Fitting an antibody to a charged helix-and-loop surface

A surface rich in charged and polar side chains is comfortable in water. To bind it, a protein must replace the hydrogen bonds that water supplies and accommodate acids and bases lying side by side. That is the problem for this antibody Fv, whose target is a Pseudomonadota transcriptional regulator with an XRE-family helix-turn-helix domain. All structures and outcomes here are model predictions, untested by experiment.

Target sequence: MDLRTGFGLALRQVRTQKELTQEDFSNVSSRTYLSTLERGLKSPTIDKVDALADVLDVHPLTLLALAYSRTQGIKLTQLLANVLIEAEPFDG

Starting antibody: VH: QVQLVQSGAEVKKPGASVKVSCKASGYTFPGFLTHWVRQAPGQGLEWMGRIGFSEAGLKYAPRLQDRVTMTRDTSTSTVYMELSSLRSEDTAVYYCARVGPYFKDYWGQGTTVTVSS VL: DVVMTQSPLSLPVTLGQPASISCKSSQSVLESDGTERLNWFQQRPGQSPRRLIYEGSNRASGVPDRFSGSGSGTDFTLKISRVEAEDVGVYYCMQGLHVPHTFGQGTRLEIK

The predicted pose of the binder on its target:
């Protein structure tokens, strides 16, 4: 599956588990655009990911990590372990 | 083990305000909405509103929006509900509730607020 | 506000027999993503409410399989296949699509 589809599925999963409706995002996205994102038909900007994550009450990295985990077929824990290894030389 | 522990019972006069606290214990409280629901004596349940981390997660029941304020202190894992201009019909048990992972919900023990002259 | 109408309001049941509670909403509670925003709660005497069913038909964690939910749109049903003594209490449906979220009047389940 492509990244847009993985992101859309991750977005819908987190939204529904937190019992939020598509209308709960009205301050940051139209219901039409949100539906388009959840169906994997558009890619959000970094600022949009941040705004969506704020409504979801998760860190934007949580949303992105779920998206990449689905897209790449990799366990979330393994993905995050790889990210930590890669990031370590750049961590202040 | 998660518990929601609410502040103790309150007796108030009409026109006063009450502030009820709801503290999560047993783990950190990452990113789940907290709802407030009240129940007048012998009556059903009434949703008052909810609060999350962001302003977008904050919704009040329109009937109460002029009198209710919900706030959060993430450093203490505590949510507050304040109801002002109290009336006798505000006499109720006030519950906080949240839905955790896998749709497991957690409810506080309830806080009895009595409004009498 | 969306009105949630429960029937019956009082439900005496013999131990071991089935029970059924109806909930009708004045507006559809189906979100455009296909999710039914309908919940069922149980409140035992002297206790806080407890969620039994979410999204119309899914049992919440730790809820016995004798509880089931069904329905769609505006018409929903909670069933208890074999009533036990611990099932005594008041049952509420609640819609979570429209603000304010609203509860039914409650159905008091008692053992005959």
């Amino acid at each position: 599956m492509d990244l847009r589809t993985g992101f859309g599925l991750a977005l819908r999963q987190v939204r529904t588990q937190k019992e939020l409706t598509q209308e709960d995002f009205s301050n940051v996205s139209s219901r039409t655009y949100l539906s388009t994102l959840e169906r994997g038909l558009k890619s959000p900007t970094i600022d949009k990911v941040d705004a969506l994550a704020d409504v979801l009450d998760v860190h934007p990295l949580t949303l992105l990590a779920l998206a990449y985990s689905r897209t790449q077929g990799i366990k979330l824990t393994q993905l995050l372990a790889n990210v930590l290894i890669e990031a370590e030389p750049f961590d202040g | 083990q998660v518990q929601l522990v609410q502040s103790g019972a309150e007796v108030k006069k009409p026109g006063a305000s009450v502030k009820v606290s709801c503290k999560a214990s047993g783990y950190t409280f990452p990113g789940f909405l907290t709802h407030w629901v009240r129940q007048a004596p012998g009556q059903g349940l009434e949703w008052m509103g909810r609060i999350g981390f962001s302003e977008a997660g904050l919704k009040y029941a329109p009937r109460l929006q002029d009198r209710v304020t919900m706030t959060r202190d993430t450093s203490t894992s505590t949510v507050y509900m304040e109801l002002s201009s109290l009336r006798s019909e505000d006499t109720a048990v006030y519950y906080c509730a949240r839905v955790g992972p896998y749709f497991k919900d957690y409810w506080g023990q309830g806080t009895t607020v009595t409004v009498s002259s | 506000d969306v009105v949630m109408t429960q029937s019956p309001l009082s439900l005496p049941v013999t131990l071991g027999q089935p029970a059924s509670i109806s909930c009708k909403s004045s507006q559809s509670v189906l979100e455009s993503d296909g999710t039914e925003r309908l919940n069922w709660f149980q409140q035992r005497p002297g206790q806080s409410p407890r969620r039994l069913i979410y999204e119309g038909s899914n049992r919440a964690s730790g809820v016995p399989d004798r509880f089931s939910g069904s329905g769609s749109g505006t018409d929903f049903t909670l069933k208890i296949s074999r009533v036990e003594a611990e099932d005594v209490g008041v049952y509420y449906c609640m819609q979570g699509l429209h603000v304010p979220h609203t509860f039914g009047q409650g159905t008091r389940l008692e053992i005959k």

Numbering runs sequentially along each chain, with antibody residues marked VH or VL. Each trial modifies the baseline, the best design so far.

Trial 1 combines VH R50N/F103T with VL R37H. VH R50 forms a salt bridge with target D24, VH F103 rests against target Q17 and E19, and VL R37 hydrogen-bonds to the target L20 backbone. The model says the combination weakens the interface, so the baseline stays. No reliable pose emerges, though removing the salt bridge is a plausible cost.

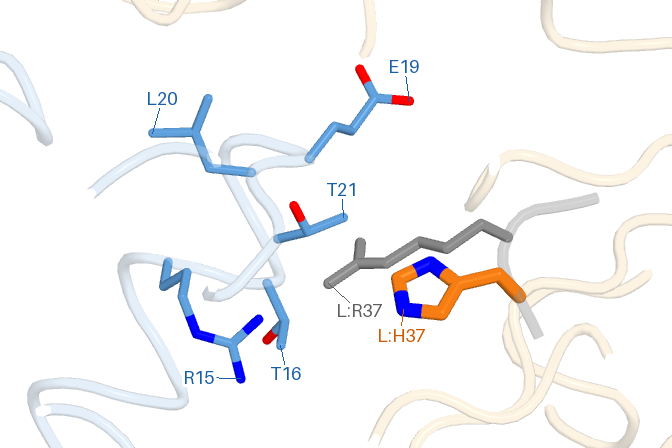
VL R37H near target R15, L20 and T21, with the old side chain gray, the new one orange and target residues blue. Only one of the repeated predictions is pictured each time, with dashes for its possible hydrogen bonds; only those that persist from model to model count as bonds in the text.

Trial 2 pairs VH R50K, at the bridge to target D24, with VL L97Y, where leucine touches target T21. The substitutions sharply reduce predicted affinity and are dropped. The variant cannot be placed with confidence. Lysine keeps the charge, so arginine's shape may matter, or tyrosine may be too bulky.

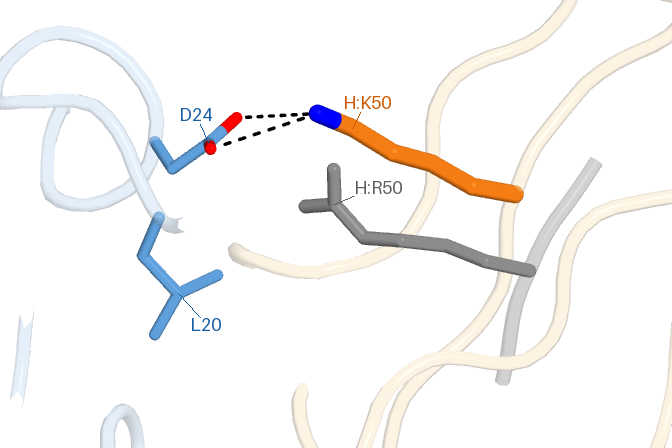
VH R50K with target L20 and D24.

Trial 3 makes VH V99K and VL E31Y/D33Y. The valine contacts target E19, both acids pair with target R15, and VL D33 also pairs with target R12. This form is predicted to perform far worse than the baseline and is discarded. Its pose is uncertain, but tyrosines cannot replace the charges that complemented those arginines.

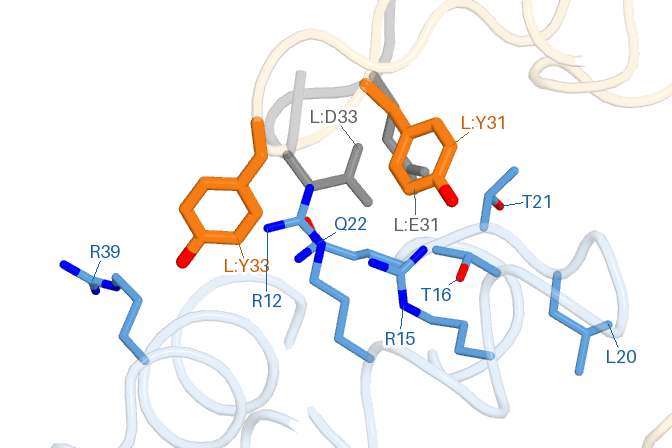
VL E31Y/D33Y, overlaid on the baseline pose, with target R12, R15 and Q22.

Trial 4 is VH G31N/F32Y/S54N. The first two positions contact target K18, while the serine hydrogen-bonds to target D54 and D57. The model returns essentially unaltered binding, and the baseline stands. VH N31 reaches target D57 and VH N54 keeps a bond to the target D54 backbone, but VH L33 leaves target L20. Gains and losses may cancel.

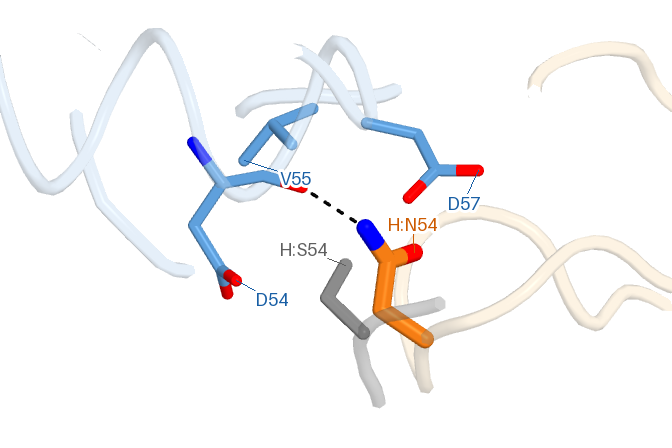
VH S54N with target D54, V55 and D57.

Trial 5 joins VH G52E/S54Y to VL N39Y. The serine bonds to target D54, while the glycine grazes target D57 and the asparagine grazes target E19. In the prediction, the set appears to compromise binding severely, and it is dropped. There is no dependable pose, but an acid near target D57 could be repelled, and the tyrosines could crowd the interface.

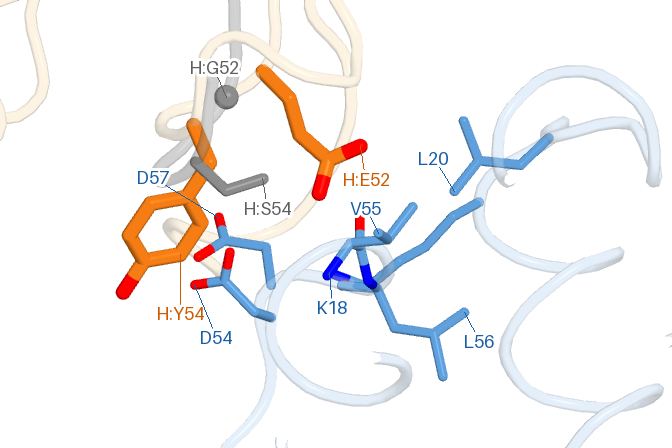
VH G52E/S54Y with target D54, V55 and D57.

Trial 6 tries VL R37A/N39Q. The arginine bonds to the target L20 backbone despite lying near the like charge of target R15, and the asparagine skims target E19. Modelled binding moves steeply downward, so the baseline holds. With no trustworthy pose the cause is unclear, but any relief from repulsion seems outweighed.

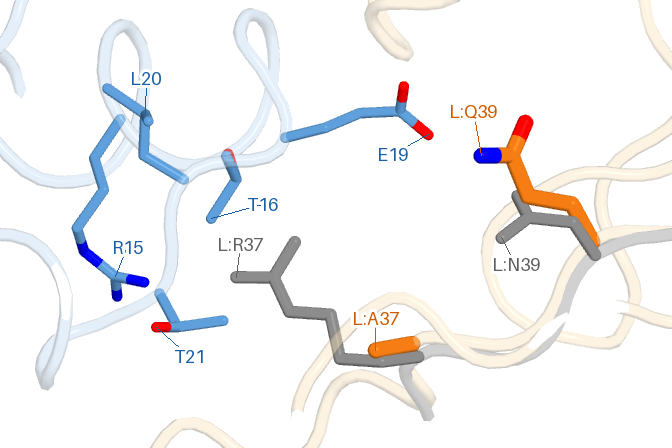
VL R37A/N39Q, overlaid on the baseline pose, with target R15, E19 and L20.

Trial 7 combines VH V99I with VL R37Q/E55A. These positions touch target E19, L20 and, faintly, T16, respectively. The model says the set greatly weakens the interface, and it is rejected. The pose is again unresolved. Losing VL R37 is a recurring suspect, although it never changes alone.

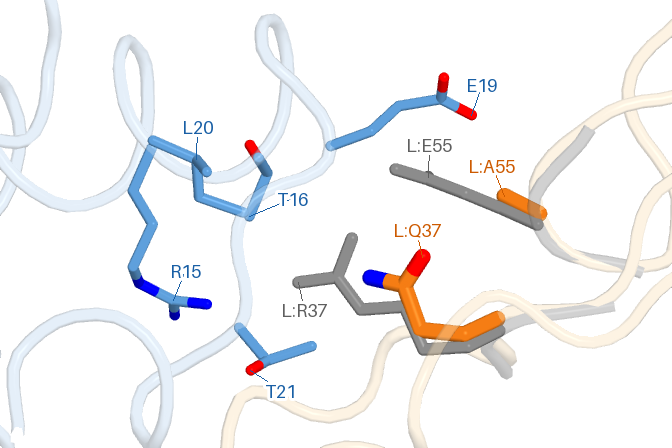
VL R37Q/E55A, overlaid on the baseline pose, with target R15, T16 and L20.

Trial 8 is VH F53K/G57V. The phenylalanine lies against target D57 and bonds to it through its backbone, while the glycine has no lasting contact. The substitutions enhance predicted affinity and become the baseline. VH K53 stays against target D57 without that bond, and VH V57 meets target L20. Covering a hydrophobic leucine may help, as may placing a positive charge near an acid, though no salt bridge appears.

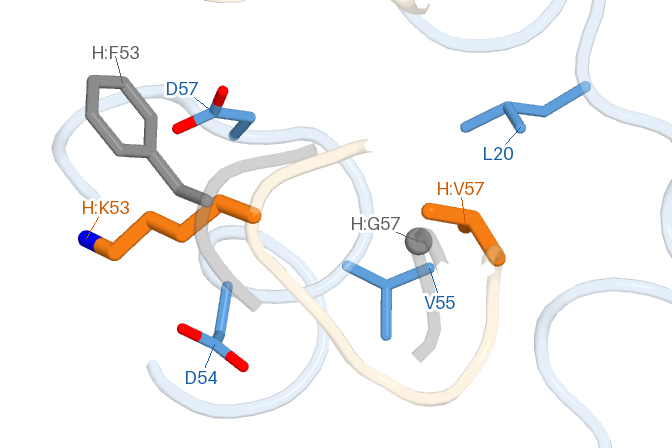
VH F53K/G57V with target L20 and D57.

Trial 9 makes VH K53Y/V57W/P101S. The lysine and valine touch target D57 and L20, and the proline has no steady partner. This form performs far worse than the baseline in the model and is set aside. No clear pose results. Tryptophan may overfill the valine's space, or losing proline may loosen CDR-H3.

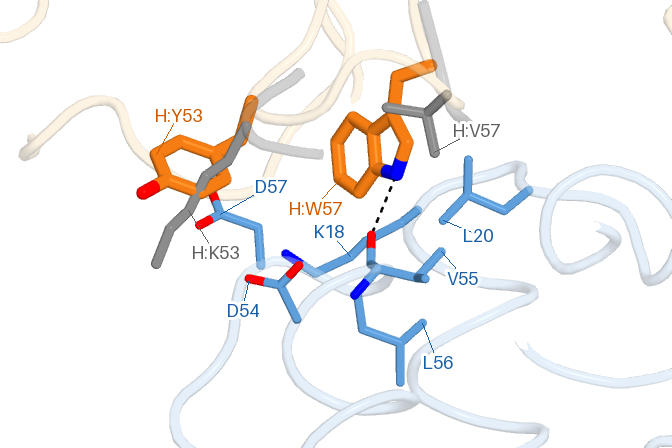
VH K53Y/V57W with target L20, V55 and D57.

Trial 10 combines VH G31S/G52M with VL E31D. VH G31 bonds through its backbone to target K18, VH G52 has no stable contact, and VL E31 engages target R15, T21 and Q22. The model reports improved binding, making this the baseline. VH S31 adds hydrogen bonds to target D57, VH M52 brushes target L20 and V55, and VH S54 gains bonds to the target D54 and V55 backbone. VL D31 retains only target T21, so the VH gains may outweigh a VL loss.

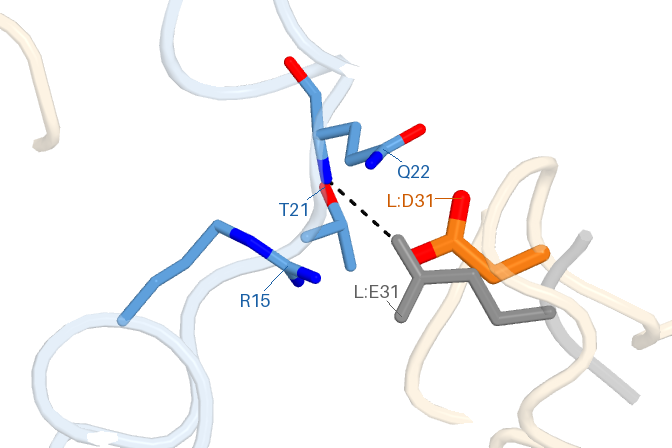
VL E31D with target R15, T21 and Q22.

Trial 11 makes VH V99T/K104E and VL G96S. The valine sits against target E19, the lysine has no steady contact, and the glycine grazes target T21. The set appears to boost modelled binding and is carried forward. VH T99 keeps the contact, VH P101 gains a backbone bond to target Q17, and VL R37 loses its bond to target L20. Polar threonine may suit the neighboring acid better, but its contribution is not isolated.

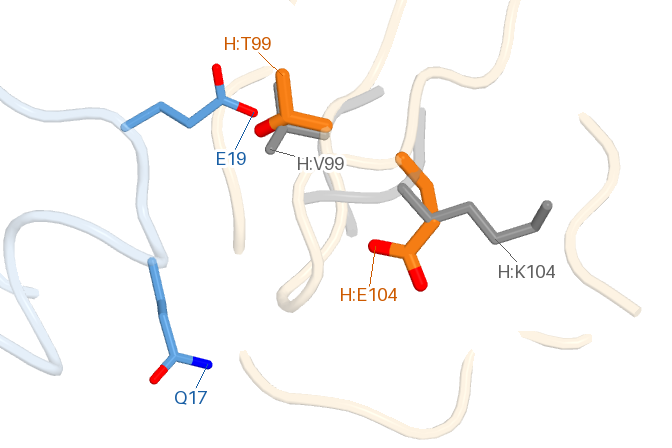
VH V99T/K104E with target Q17 and E19.

Trial 12 joins VH R50E/F103T to VL L97N. The arginine pairs with target D24, the phenylalanine covers target T16, Q17 and E19, and the leucine meets target T21. Predicted binding falls far below the baseline, which stays. No pose is convincing. Facing one acid with another while shrinking a broad aromatic contact probably hurts.

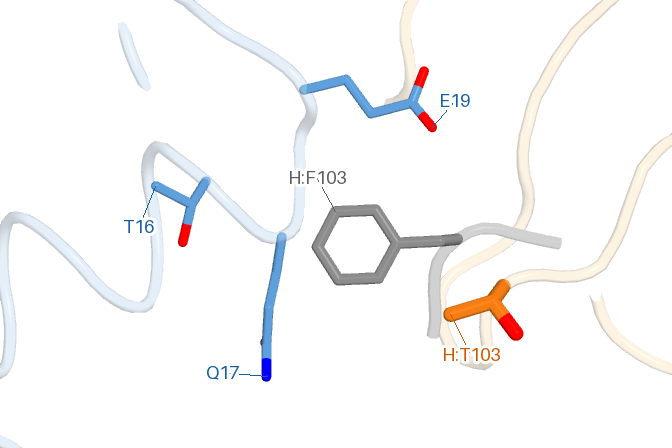
VH F103T with target T16, Q17 and E19.

Trial 13 is VH S54K alone, replacing the serine that hydrogen-bonds to the backbone of target D54 and V55. The model says it weakens the interface greatly, so serine stays. Lysine forms a salt bridge with target D54, but both backbone bonds disappear and VH A56 leaves target V55. The charge pair apparently cannot repay the loss of a short polar side chain's close fit. Consistent with this, asparagine keeps one backbone bond in the neutral trial 4.

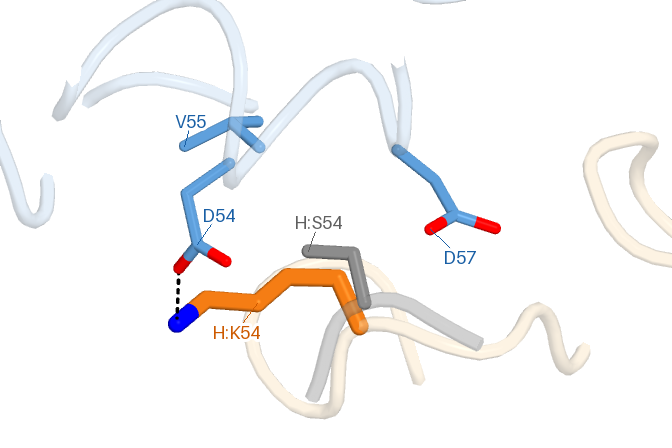
VH S54K with target D54, V55 and D57.

Trial 14 combines VH A56I/Y102T with VL D31Y. The old residues touch target V55, Q17 (lightly) and T21, respectively. The substitutions strongly reduce computed affinity and are dropped. VL Y31 adds hydrogen bonds to target Q22 and E23, but VH I56 meets target N27 instead of V55, and VH S31, S54 and T99 each lose a contact. The larger side chains may disturb the overall fit.

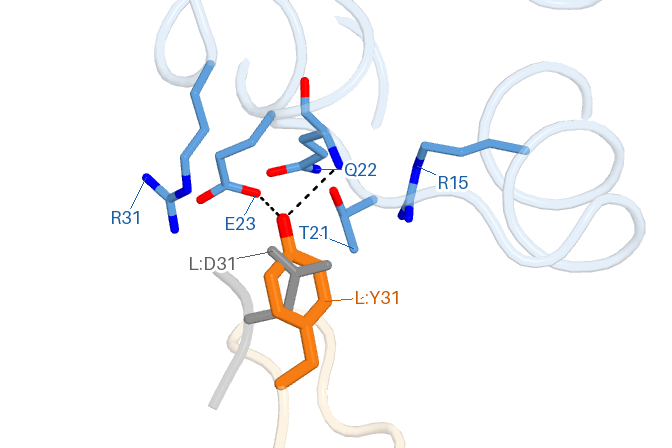
VL D31Y with target T21, Q22 and E23.

Trial 15 makes VH K53R and VL R37K/H98Q. The lysine touches target D57, the arginine touches target T21, and the histidine has no regular partner. This form is predicted to perform on a par with the baseline and is not adopted. VH R53 keeps its contact, VL K37 loses target T21, and VL D31 gains a salt bridge to target R15. Preserving both positive charges may explain the tolerance.

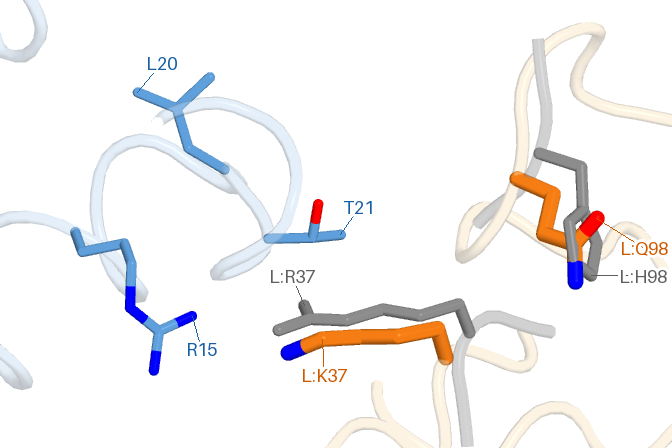
VL R37K/H98Q with target R15, L20 and T21.

Trial 16 is VH D105M, at a CDR-H3 position with no persistent target contact. The model output is improved binding, and the substitution is kept. Methionine makes no steady contact either, so the contacts do not explain the gain.

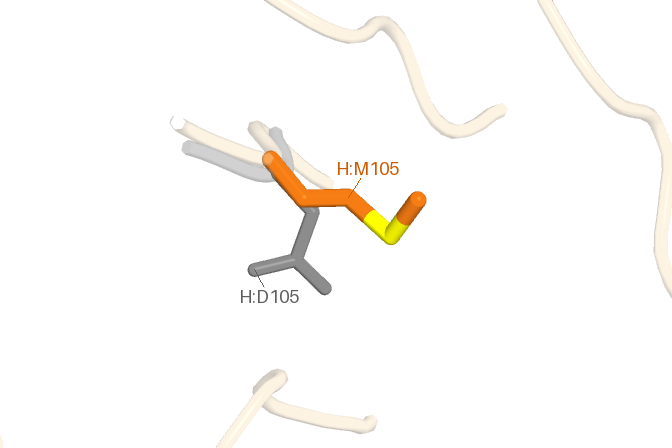
Close-up of VH D105M.

The best design overall is that of trial 16, carrying VH G31S/G52M/F53K/G57V/V99T/K104E/D105M and VL E31D/G96S. It is predicted to bind far better than the start, with a confidently modelled interface.

Final antibody: VH: QVQLVQSGAEVKKPGASVKVSCKASGYTFPSFLTHWVRQAPGQGLEWMGRIMKSEAVLKYAPRLQDRVTMTRDTSTSTVYMELSSLRSEDTAVYYCARTGPYFEMYWGQGTTVTVSS VL: DVVMTQSPLSLPVTLGQPASISCKSSQSVLDSDGTERLNWFQQRPGQSPRRLIYEGSNRASGVPDRFSGSGSGTDFTLKISRVEAEDVGVYYCMQSLHVPHTFGQGTRLEIK

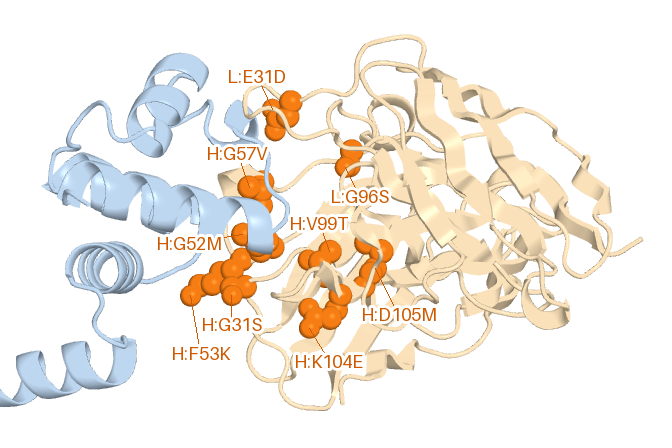
The final complex, with the target pale blue, the antibody pale orange and side chains that differ from the start as orange spheres.

The predictions favor a binder that surrounds the target's E19–T21 loop and matches the charges in and around it. VH R50 pairs with target D24, VL R51 with target E19, and VL D33 with target R15. Hydrophobic side chains fill in between: VH L33 and V57 on target L20, VL L97 on target T21, and aromatic VH F103 across target T16, Q17 and E19. Along target D54–D57, the model prefers small residues, with serines at VH 31 and 54 and alanine at VH 56. Either lysine or arginine appears acceptable at VH 53 and VL 37.

The clearest thing to avoid is a long side chain at VH 54, even one that offers a salt bridge. The predictions also disfavor replacing VH R50, removing the positive charge at VL 37, and putting large aromatics in place of smaller contact residues, although those lessons all come from combined substitutions.